User: How does a nanobody grip a surface where charged side chains sit among nonpolar patches and exposed backbone? The target is a BLUF domain-containing protein from Lacimicrobium, or possibly one domain of it.

Target sequence: MTQQRLYQLIYISDATGPVTQTILDDIAIQAKIYNAGVQITGRLLATDKHFIQVLEGGKGEVEALMGKISEDKRHHNLRILSRGPVVGREFSQWSMGVKGYLDEQEQQDMIQILNMYGANHSYSEEQVEALYFLIQKA

Starting nanobody: QVQLAESGGGLVQPGGSLRLSCSASGGIFRLYSMGWYRQAPGKQRELVASIYGSINPKTNYADSVKGRFTISRDNVEKRVYLEMNNLKPEDTAVYYCNADNGEDDYWGQGTQVTVSS

In silico complex, binder last:
């Protein structure tokens, strides 16, 4: 039997309409159930304009989930920033840690930073690594 | 394809210290577990220390070096380090840097560490 290999993937996408807390609550519930069932862990950050997500799990399971994500009508213009095999998980405490940055005054610095990343169409290695750090700290 | 280059080896007296450095280029550095292995003449290559992760990295050490050696990494500069303190003659070996993502692994050319009076 082939042993599972862990895989990590980061993407950014543009929201089809303004992201609301109701949308994020729905995503959090659905993702926690689905991801636990297929042993995927990760984190999803959102502003009203963009989704930013890290996924960790078996390669087949991550690829299958990305197929479902790419068909989701709540976003478009999906850009994969990095992907590849890894030896371990860095988000193992969450099936999916969802956090919204939706126009609250305390969040304005992070909203501006995340929207700056979301406005780009290509990313340097340095930008991807800085974003990864933000996803971990958020 | 990841390329690794070690430096910092040399001759040191017992009880001395050395700091090994390894630079990485190519690939996505964050995805790799970085490690130091060593090989003495006539012996098999053995793990000395490894480190994986960024903010809360997980480290492993061979029992023979615990408390004396410290591994660390710098993801910005794409470097991994091995601080070696209280060196003993049995630490004499060629030290190799390794990058491993669970699918592929890469090795440096090695740097000689000699601990002798």
């Amino acid at each position: 039997m082939t042993q599972q290999r862990l895989y990590q993937l980061i993407y950014i996408s543009d929201a089809t309409g303004p992201v609301t807390q109701t949308i994020l609550d729905d995503i959090a519930i659905q993702a926690k159930i689905y991801n636990a069932g297929v042993q995927i862990t990760g984190r999803l950050l959102a502003t009203d304009k963009h989704f930013i997500q890290v996924l960790e799990g078996g390669k087949g399971e991550v690829e299958a989930l990305m197929g479902k994500i790419s068909e989701d009508k709540r976003h478009h213009n999906l850009r994969i920033l990095s992907r590849g095999p890894v030896v371990g998980r860095e988000f193992s405490q969450w099936s999916m840690g969802v956090k919204g940055y939706l126009d609250e005054q305390e969040q304005q610095d992070m909203i501006q930073i995340l929207n700056m990343y979301g406005a780009n169409h290509s990313y340097s290695e340095e930008q991807v690594e800085a974003l990864y750090f933000l996803i971990q700290k958020a | 394809q990841v390329q690794l280059a070690e430096s910092g080896g040399g001759l040191v007296q017992p009880g001395g210290s050395l700091r090994l450095s390894c630079s990485a280029s190519g690939g996505i550095f964050r995805l790799y577990s970085m490690g130091w292995y060593r090989q003495a003449p006539g012996k098999q290559r053995e793990l000395v220390a490894s480190i994986y992760g960024s903010i809360n990295p997980k480290t492993n050490y061979a029992d023979s070096v615990k408390g004396r050696f410290t591994i660390s990494r710098d993801n910005v500069e794409k470097r991994v380090y091995l601080e070696m303190n209280n060196l003993k003659p049995e630490d004499t070996a060629v030290y190799y840097c390794n990058a491993d993502n669970g699918e592929d692994d890469y090795w440096g050319q090695g740097t000689q560490v000699t601990v002798s009076s």

Advisor: It needs to cover the nonpolar patches while offering partners to the polar groups it buries, here across strands, loops and a helical stretch. All structures and outcomes that follow are computed, not measured. Numbering runs sequentially along each chain, rather than by an antibody scheme. Each variant carries mutations in the nanobody and is compared with the parent sequence, the best design so far.

User: What happens with leucine 31 to arginine and tyrosine 52 to threonine?

Advisor: The variant is predicted to bind far more weakly. In the parent, Leu31 of CDR1 rests against the target's Gln8, Gly84 and Val86, while Tyr52 of CDR2 covers target Val87 and Gly88 and hydrogen-bonds to the Gly88 backbone. The variant has no reliable placement. Burying a charge or losing the ring could each be responsible.

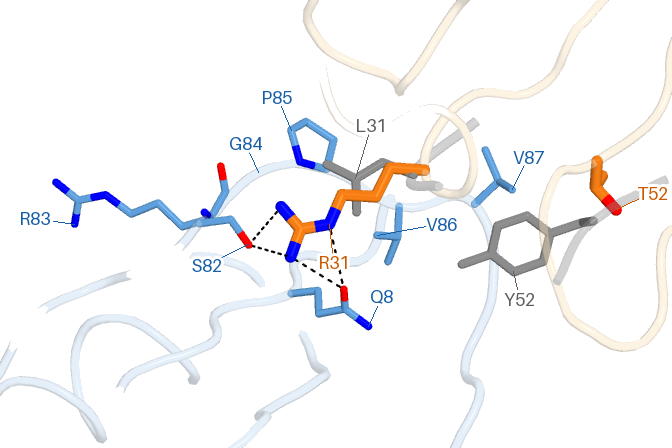
Leucine 31 to arginine and tyrosine 52 to threonine near target Gln8, Val86 and Val87, with old side chains gray, new ones orange and target residues blue. Only one of the repeated predictions is pictured each time, with dashes for its possible hydrogen bonds; the description keeps to bonds found in a majority of the models.

User: And serine 33 to valine with aspartate 105 to asparagine?

Advisor: This pair is predicted to be very harmful. Ser33 of CDR1 touches the target's Val87, and Asp105 of CDR3 has no lasting contact. Valine might seem a natural neighbour for valine, yet no dependable complex forms in the model. The contacts do not explain why.

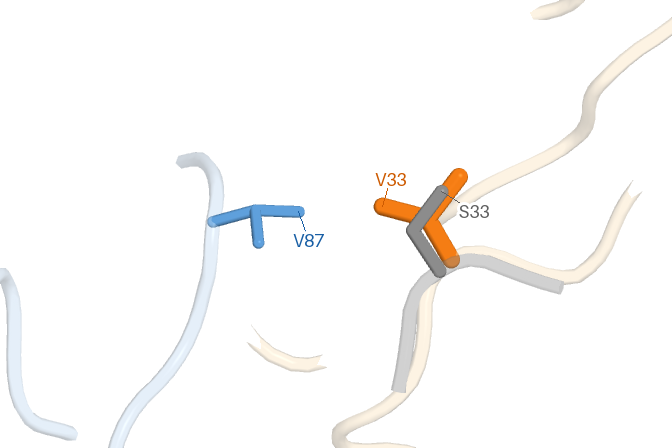
Serine 33 to valine beside target Val87.

User: How about tyrosine 52 to phenylalanine and proline 57 to alanine?

Advisor: Much weaker binding is predicted, and the pose becomes uncertain. Phenylalanine keeps the ring but lacks the hydroxyl that presumably bonds to the target's Gly88 backbone. Pro57 makes no steady contact, although replacing it could loosen CDR2.

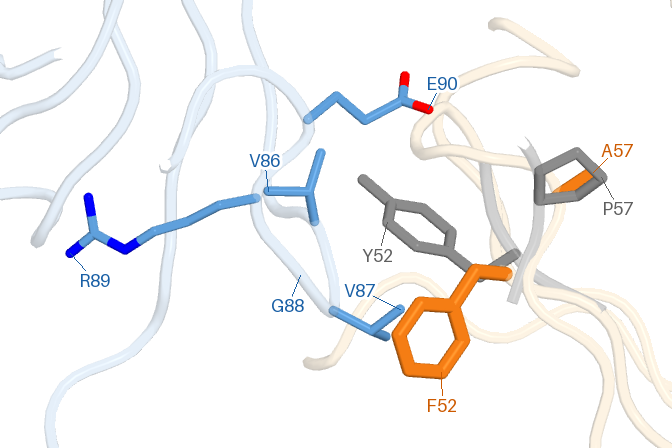
Tyrosine 52 to phenylalanine and proline 57 to alanine, overlaid on the parent pose near target Val87 and Gly88.

User: What about tyrosine 52 to methionine, glycine 53 to tyrosine and isoleucine 55 to valine?

Advisor: Together they are predicted to be severely harmful, leaving no credible pose. Methionine lacks the ring and hydroxyl of Tyr52. Gly53 only grazes the target's Glu90, and a large ring may not fit there. Valine shortens Ile55, which lies against the target's Phe133, Gln136 and Lys137.

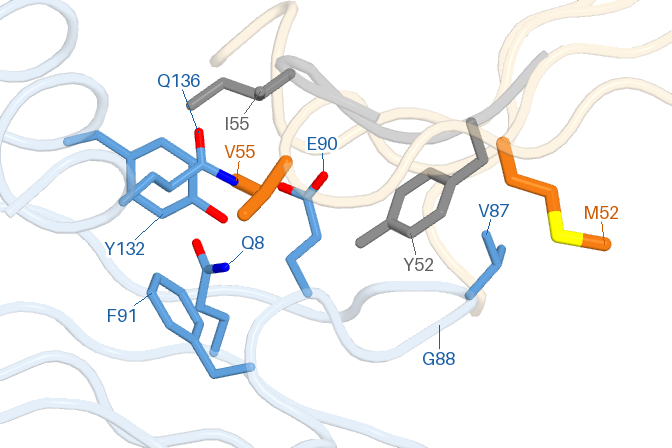
Tyrosine 52 to methionine and isoleucine 55 to valine, overlaid on the parent pose near target Val87, Gly88 and Gln136.

User: What does serine 54 to aspartate do alongside isoleucine 55 to valine?

Advisor: The variant is predicted to bind much more weakly. Ser54 hydrogen-bonds to the target's Gln136 and, through its own backbone, to target Glu90. Aspartate might repel that glutamate, while valine offers less surface to the target helix. With no trustworthy pose, these remain inferences.

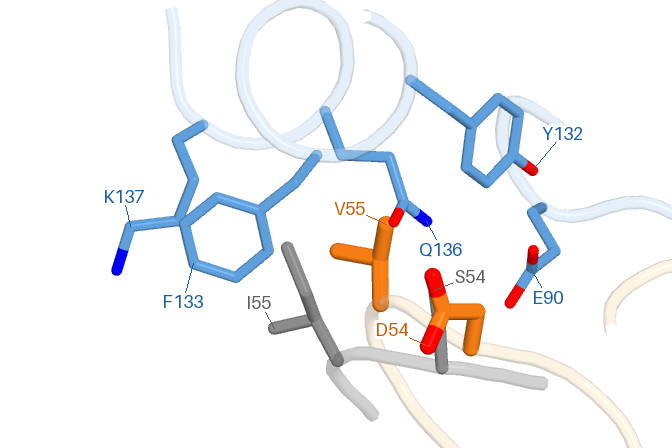
Serine 54 to aspartate and isoleucine 55 to valine, overlaid on the parent pose near target Glu90, Phe133 and Gln136.

User: And leucine 31 to methionine with glycine 53 to arginine?

Advisor: The prediction is for far weaker binding, without a settled pose. Methionine is a mild substitute for the leucine against target Val86, and arginine could in principle pair with target Glu90. However, CDR2 may need glycine's small size or backbone freedom at 53.

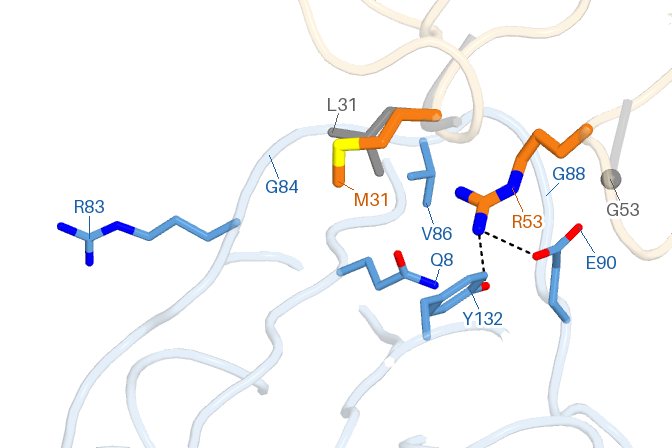
Leucine 31 to methionine and glycine 53 to arginine near target Gln8, Val86 and Glu90.

User: How do tyrosine 52 to asparagine and asparagine 101 to leucine fare?

Advisor: They are predicted to do great harm, and the nanobody finds no clear position. Asparagine can donate hydrogen bonds but probably lacks the reach of Tyr52. In CDR3, Asn101 rests on the target's Pro85 and bonds backbone to backbone with target Val86, an arrangement leucine might disturb.

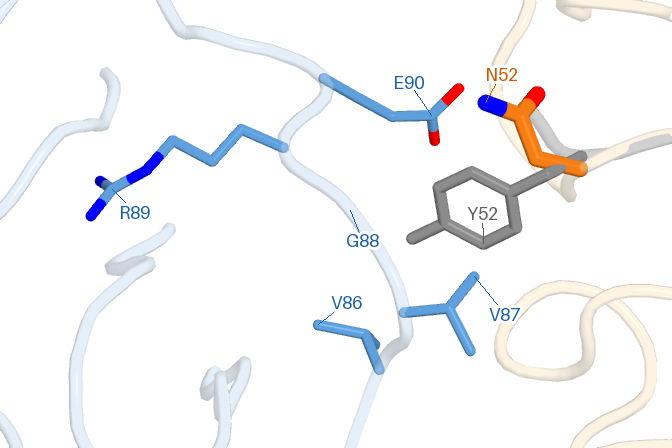
Tyrosine 52 to asparagine, overlaid on the parent pose near target Val87 and Gly88.

User: What about leucine 31 to phenylalanine and glycine 102 to isoleucine?

Advisor: The pair is predicted to be harmless but no improvement, so the parent stays. Phe31 keeps contact with target Gly84 and Val86, trading Gln8 for Arg83. Ile102 loses the backbone hydrogen bond that glycine makes to target Arg5, and the nanobody's Asn101 loses its bond to Val86. A gain and a loss may be cancelling.

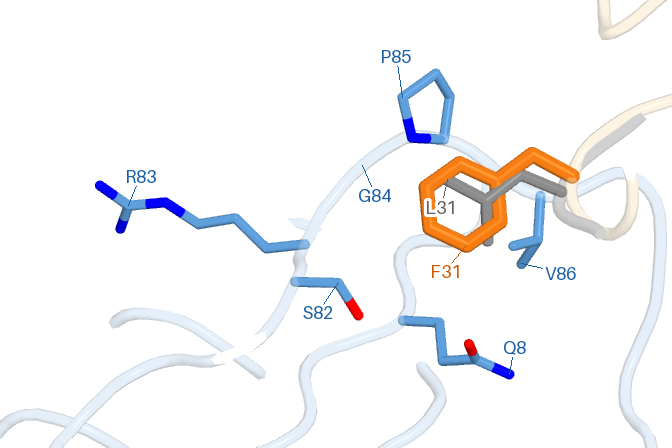
Leucine 31 to phenylalanine near target Arg83, Gly84 and Val86.

User: And glycine 26 to glutamine with serine 33 to arginine?

Advisor: This variant is predicted to bind more tightly and becomes the parent sequence. Position 26 in CDR1 has no steady contact before or after, and Arg33 touches the target's Val87 as serine does. Hydrogen bonds from Ser54 to target Gln136 and from Gly102 to target Arg5 disappear. Arginine's long stem might cover Val87 better, but the contacts leave the gain unexplained.

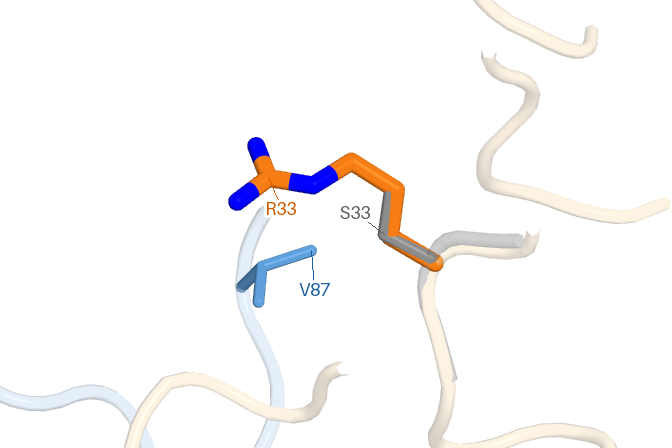
Serine 33 to arginine beside target Val87.

User: What happens with glycine 102 to asparagine and glutamate 103 to asparagine?

Advisor: Binding is predicted to be far weaker. In this parent, Gly102 just brushes the target's Val87, while Glu103 rests on target Pro85 and forms a salt bridge with target Arg5. The variant removes that charge and restricts the neighbouring backbone, which together may unsettle CDR3. No reliable pose remains to check this.

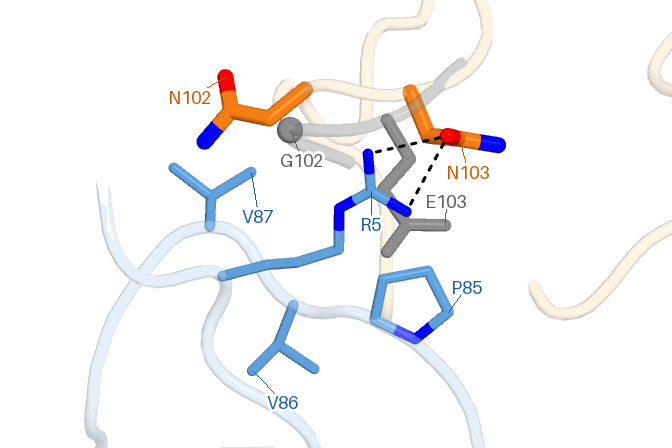
Glycine 102 to asparagine and glutamate 103 to asparagine near target Arg5, Pro85 and Val87.

User: How about arginine 30 to lysine, tyrosine 52 to valine and glutamate 103 to asparagine?

Advisor: The combination is predicted to be highly harmful, with no convincing placement. Arg30 of CDR1 hydrogen-bonds to the target's Gln8 and Ser82, lies against its Glu129 and Tyr132, and pairs with the Glu129 charge. Lysine keeps the charge but loses the flat, branched tip. The Tyr52 ring and Glu103 salt bridge also go, so the cause cannot be isolated.

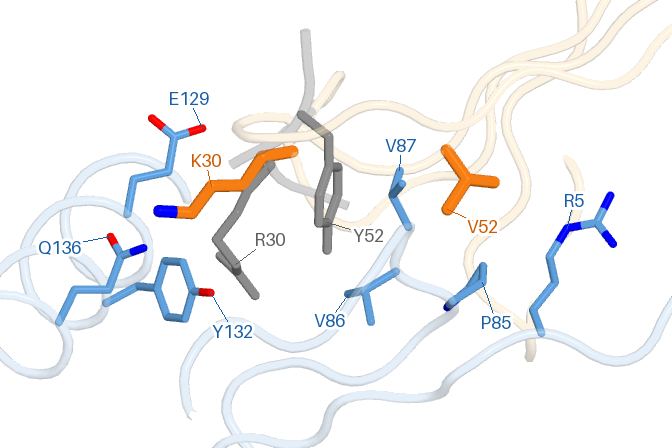
Arginine 30 to lysine and tyrosine 52 to valine near target Val87, Glu129 and Tyr132.

User: And arginine 33 to isoleucine with tyrosine 52 to phenylalanine?

Advisor: This variant is predicted to bind much more weakly and has no dependable pose. Both original residues touch the target's Val87. Like valine earlier, isoleucine branches near the backbone, which may fit poorly at 33, and phenylalanine again removes the hydroxyl at 52.

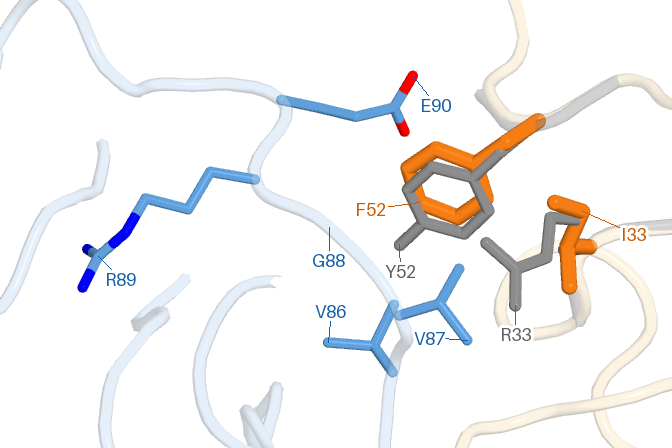
Arginine 33 to isoleucine and tyrosine 52 to phenylalanine, overlaid on the parent pose near target Val87 and Gly88.

User: What do arginine 30 to histidine and glutamate 103 to asparagine do?

Advisor: They are predicted to be helpful, and both are carried forward. His30 gives up the salt bridge and the bond to target Ser82, but hydrogen-bonds to target Gln8 and Glu129, also bonds to Glu129 through backbone, and still touches Tyr132. Nearby, the nanobody's Gly27 gains a backbone bond to target Glu125, and its Ile28 settles against Glu125 and Val128, though Leu31 leaves target Gly84. Asn103 stays on target Pro85 without the Arg5 salt bridge. The compact histidine may let CDR1 sit closer to the helix.

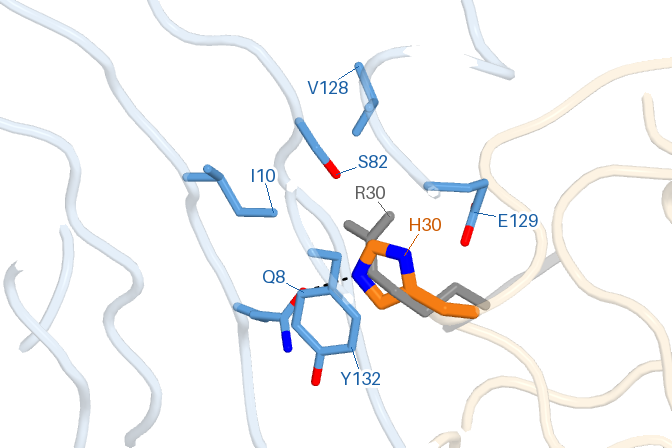
Arginine 30 to histidine near target Gln8, Glu129 and Tyr132.

User: What about leucine 31 to phenylalanine, glycine 102 to asparagine and aspartate 105 to asparagine?

Advisor: The variant is predicted to bind more tightly, making it the new parent. Leu31 touches target Gln8 and Val86, whereas Phe31 also spreads over Ser82, Arg83 and Gly84. Asn102 keeps the backbone bond to target Arg5, which glycine has regained in this parent, and Asn105 still has no steady contact. Tyr52 adds a bond to the target's Val87 backbone.

The broader ring plausibly contributes, though no mutation is isolated. Asn102 and Asn103 together are predicted to be very harmful in an earlier parent, so their effect seems to depend on the surrounding sequence.

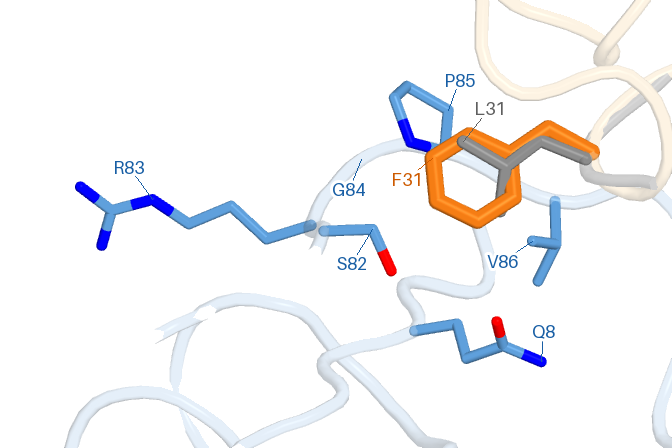
Leucine 31 to phenylalanine near target Gln8, Ser82, Arg83, Gly84 and Val86.

User: And phenylalanine 29 to histidine with tyrosine 52 to phenylalanine?

Advisor: Far weaker binding is predicted, with the placement in doubt. Phe29 of CDR1 bonds to target Glu129 through its backbone, and its ring may support the loop. Removing the Tyr52 hydroxyl probably costs the bonds to the target's Val87 and Gly88 backbone.

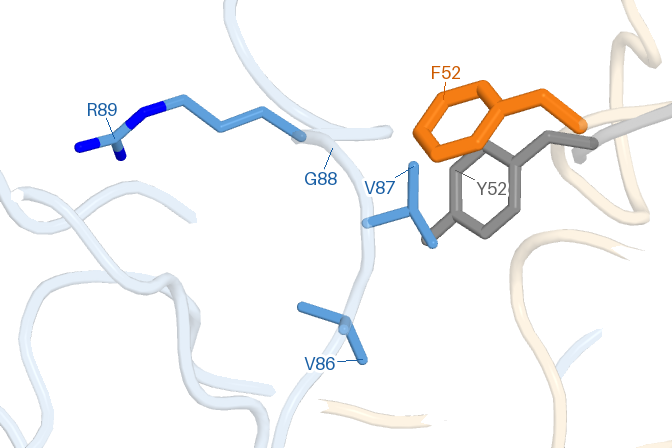
Tyrosine 52 to phenylalanine, overlaid on the parent pose near target Val87 and Gly88.

User: How do histidine 30 to tyrosine and asparagine 102 to serine fare?

Advisor: They are predicted to be very harmful, yielding no reliable complex. Tyrosine may be too bulky for the space His30 occupies among target Gln8, Glu129 and Tyr132. Serine could in principle keep the backbone bond from 102 to target Arg5, but its role is unresolved.

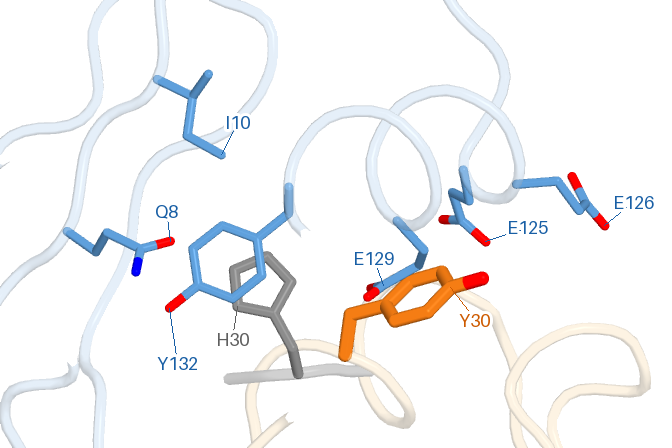
Histidine 30 to tyrosine, overlaid on the parent pose near target Gln8, Glu129 and Tyr132.

User: Which design comes out best, and what does this target want?

Advisor: The best carries Gln26, His30, Phe31, Arg33, Asn102, Asn103 and Asn105. It is predicted to bind far more tightly than the start, with a confidently modelled interface.

Final nanobody: QVQLAESGGGLVQPGGSLRLSCSASQGIFHFYRMGWYRQAPGKQRELVASIYGSINPKTNYADSVKGRFTISRDNVEKRVYLEMNNLKPEDTAVYYCNADNNNDNYWGQGTQVTVSS

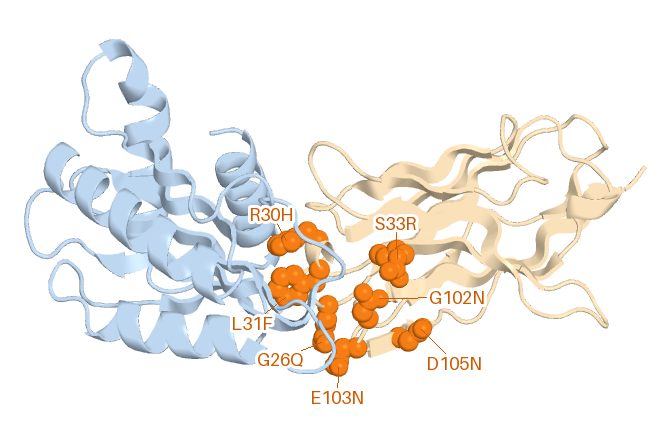
The whole final complex, with the target pale blue, the nanobody pale orange and side chains that differ from the start as orange spheres.

The predictions favor a CDR1 whose backbone bonds to the target's Glu125 and Glu129, with a compact hydrogen-bonding histidine at 30, a broad phenylalanine at 31 across the target strand, and arginine at 33 against target Val87.

In CDR2, they favor tyrosine at 52, offering both a ring and a hydroxyl to target Val87 and Gly88. Every variant replacing it is predicted to bind far more weakly, although each carries other mutations too. They also favor keeping Gly53, a small polar Ser54 near target Glu90 and Gln136, and the full nonpolar bulk of Ile55 against target Phe133.

Neutral asparagines at 101 to 103 suit the target's Pro85 and Arg5 in this background, while framework Val76 and Lys78 meet the helix's glutamates, the lysine forming a salt bridge with Glu125.

With the caution that mutations always come in combination, the predictions argue against replacing Tyr52, putting bulk at 53, acid at 54 or valine at 55, and using arginine at 31, valine or isoleucine at 33, or lysine or tyrosine at 30.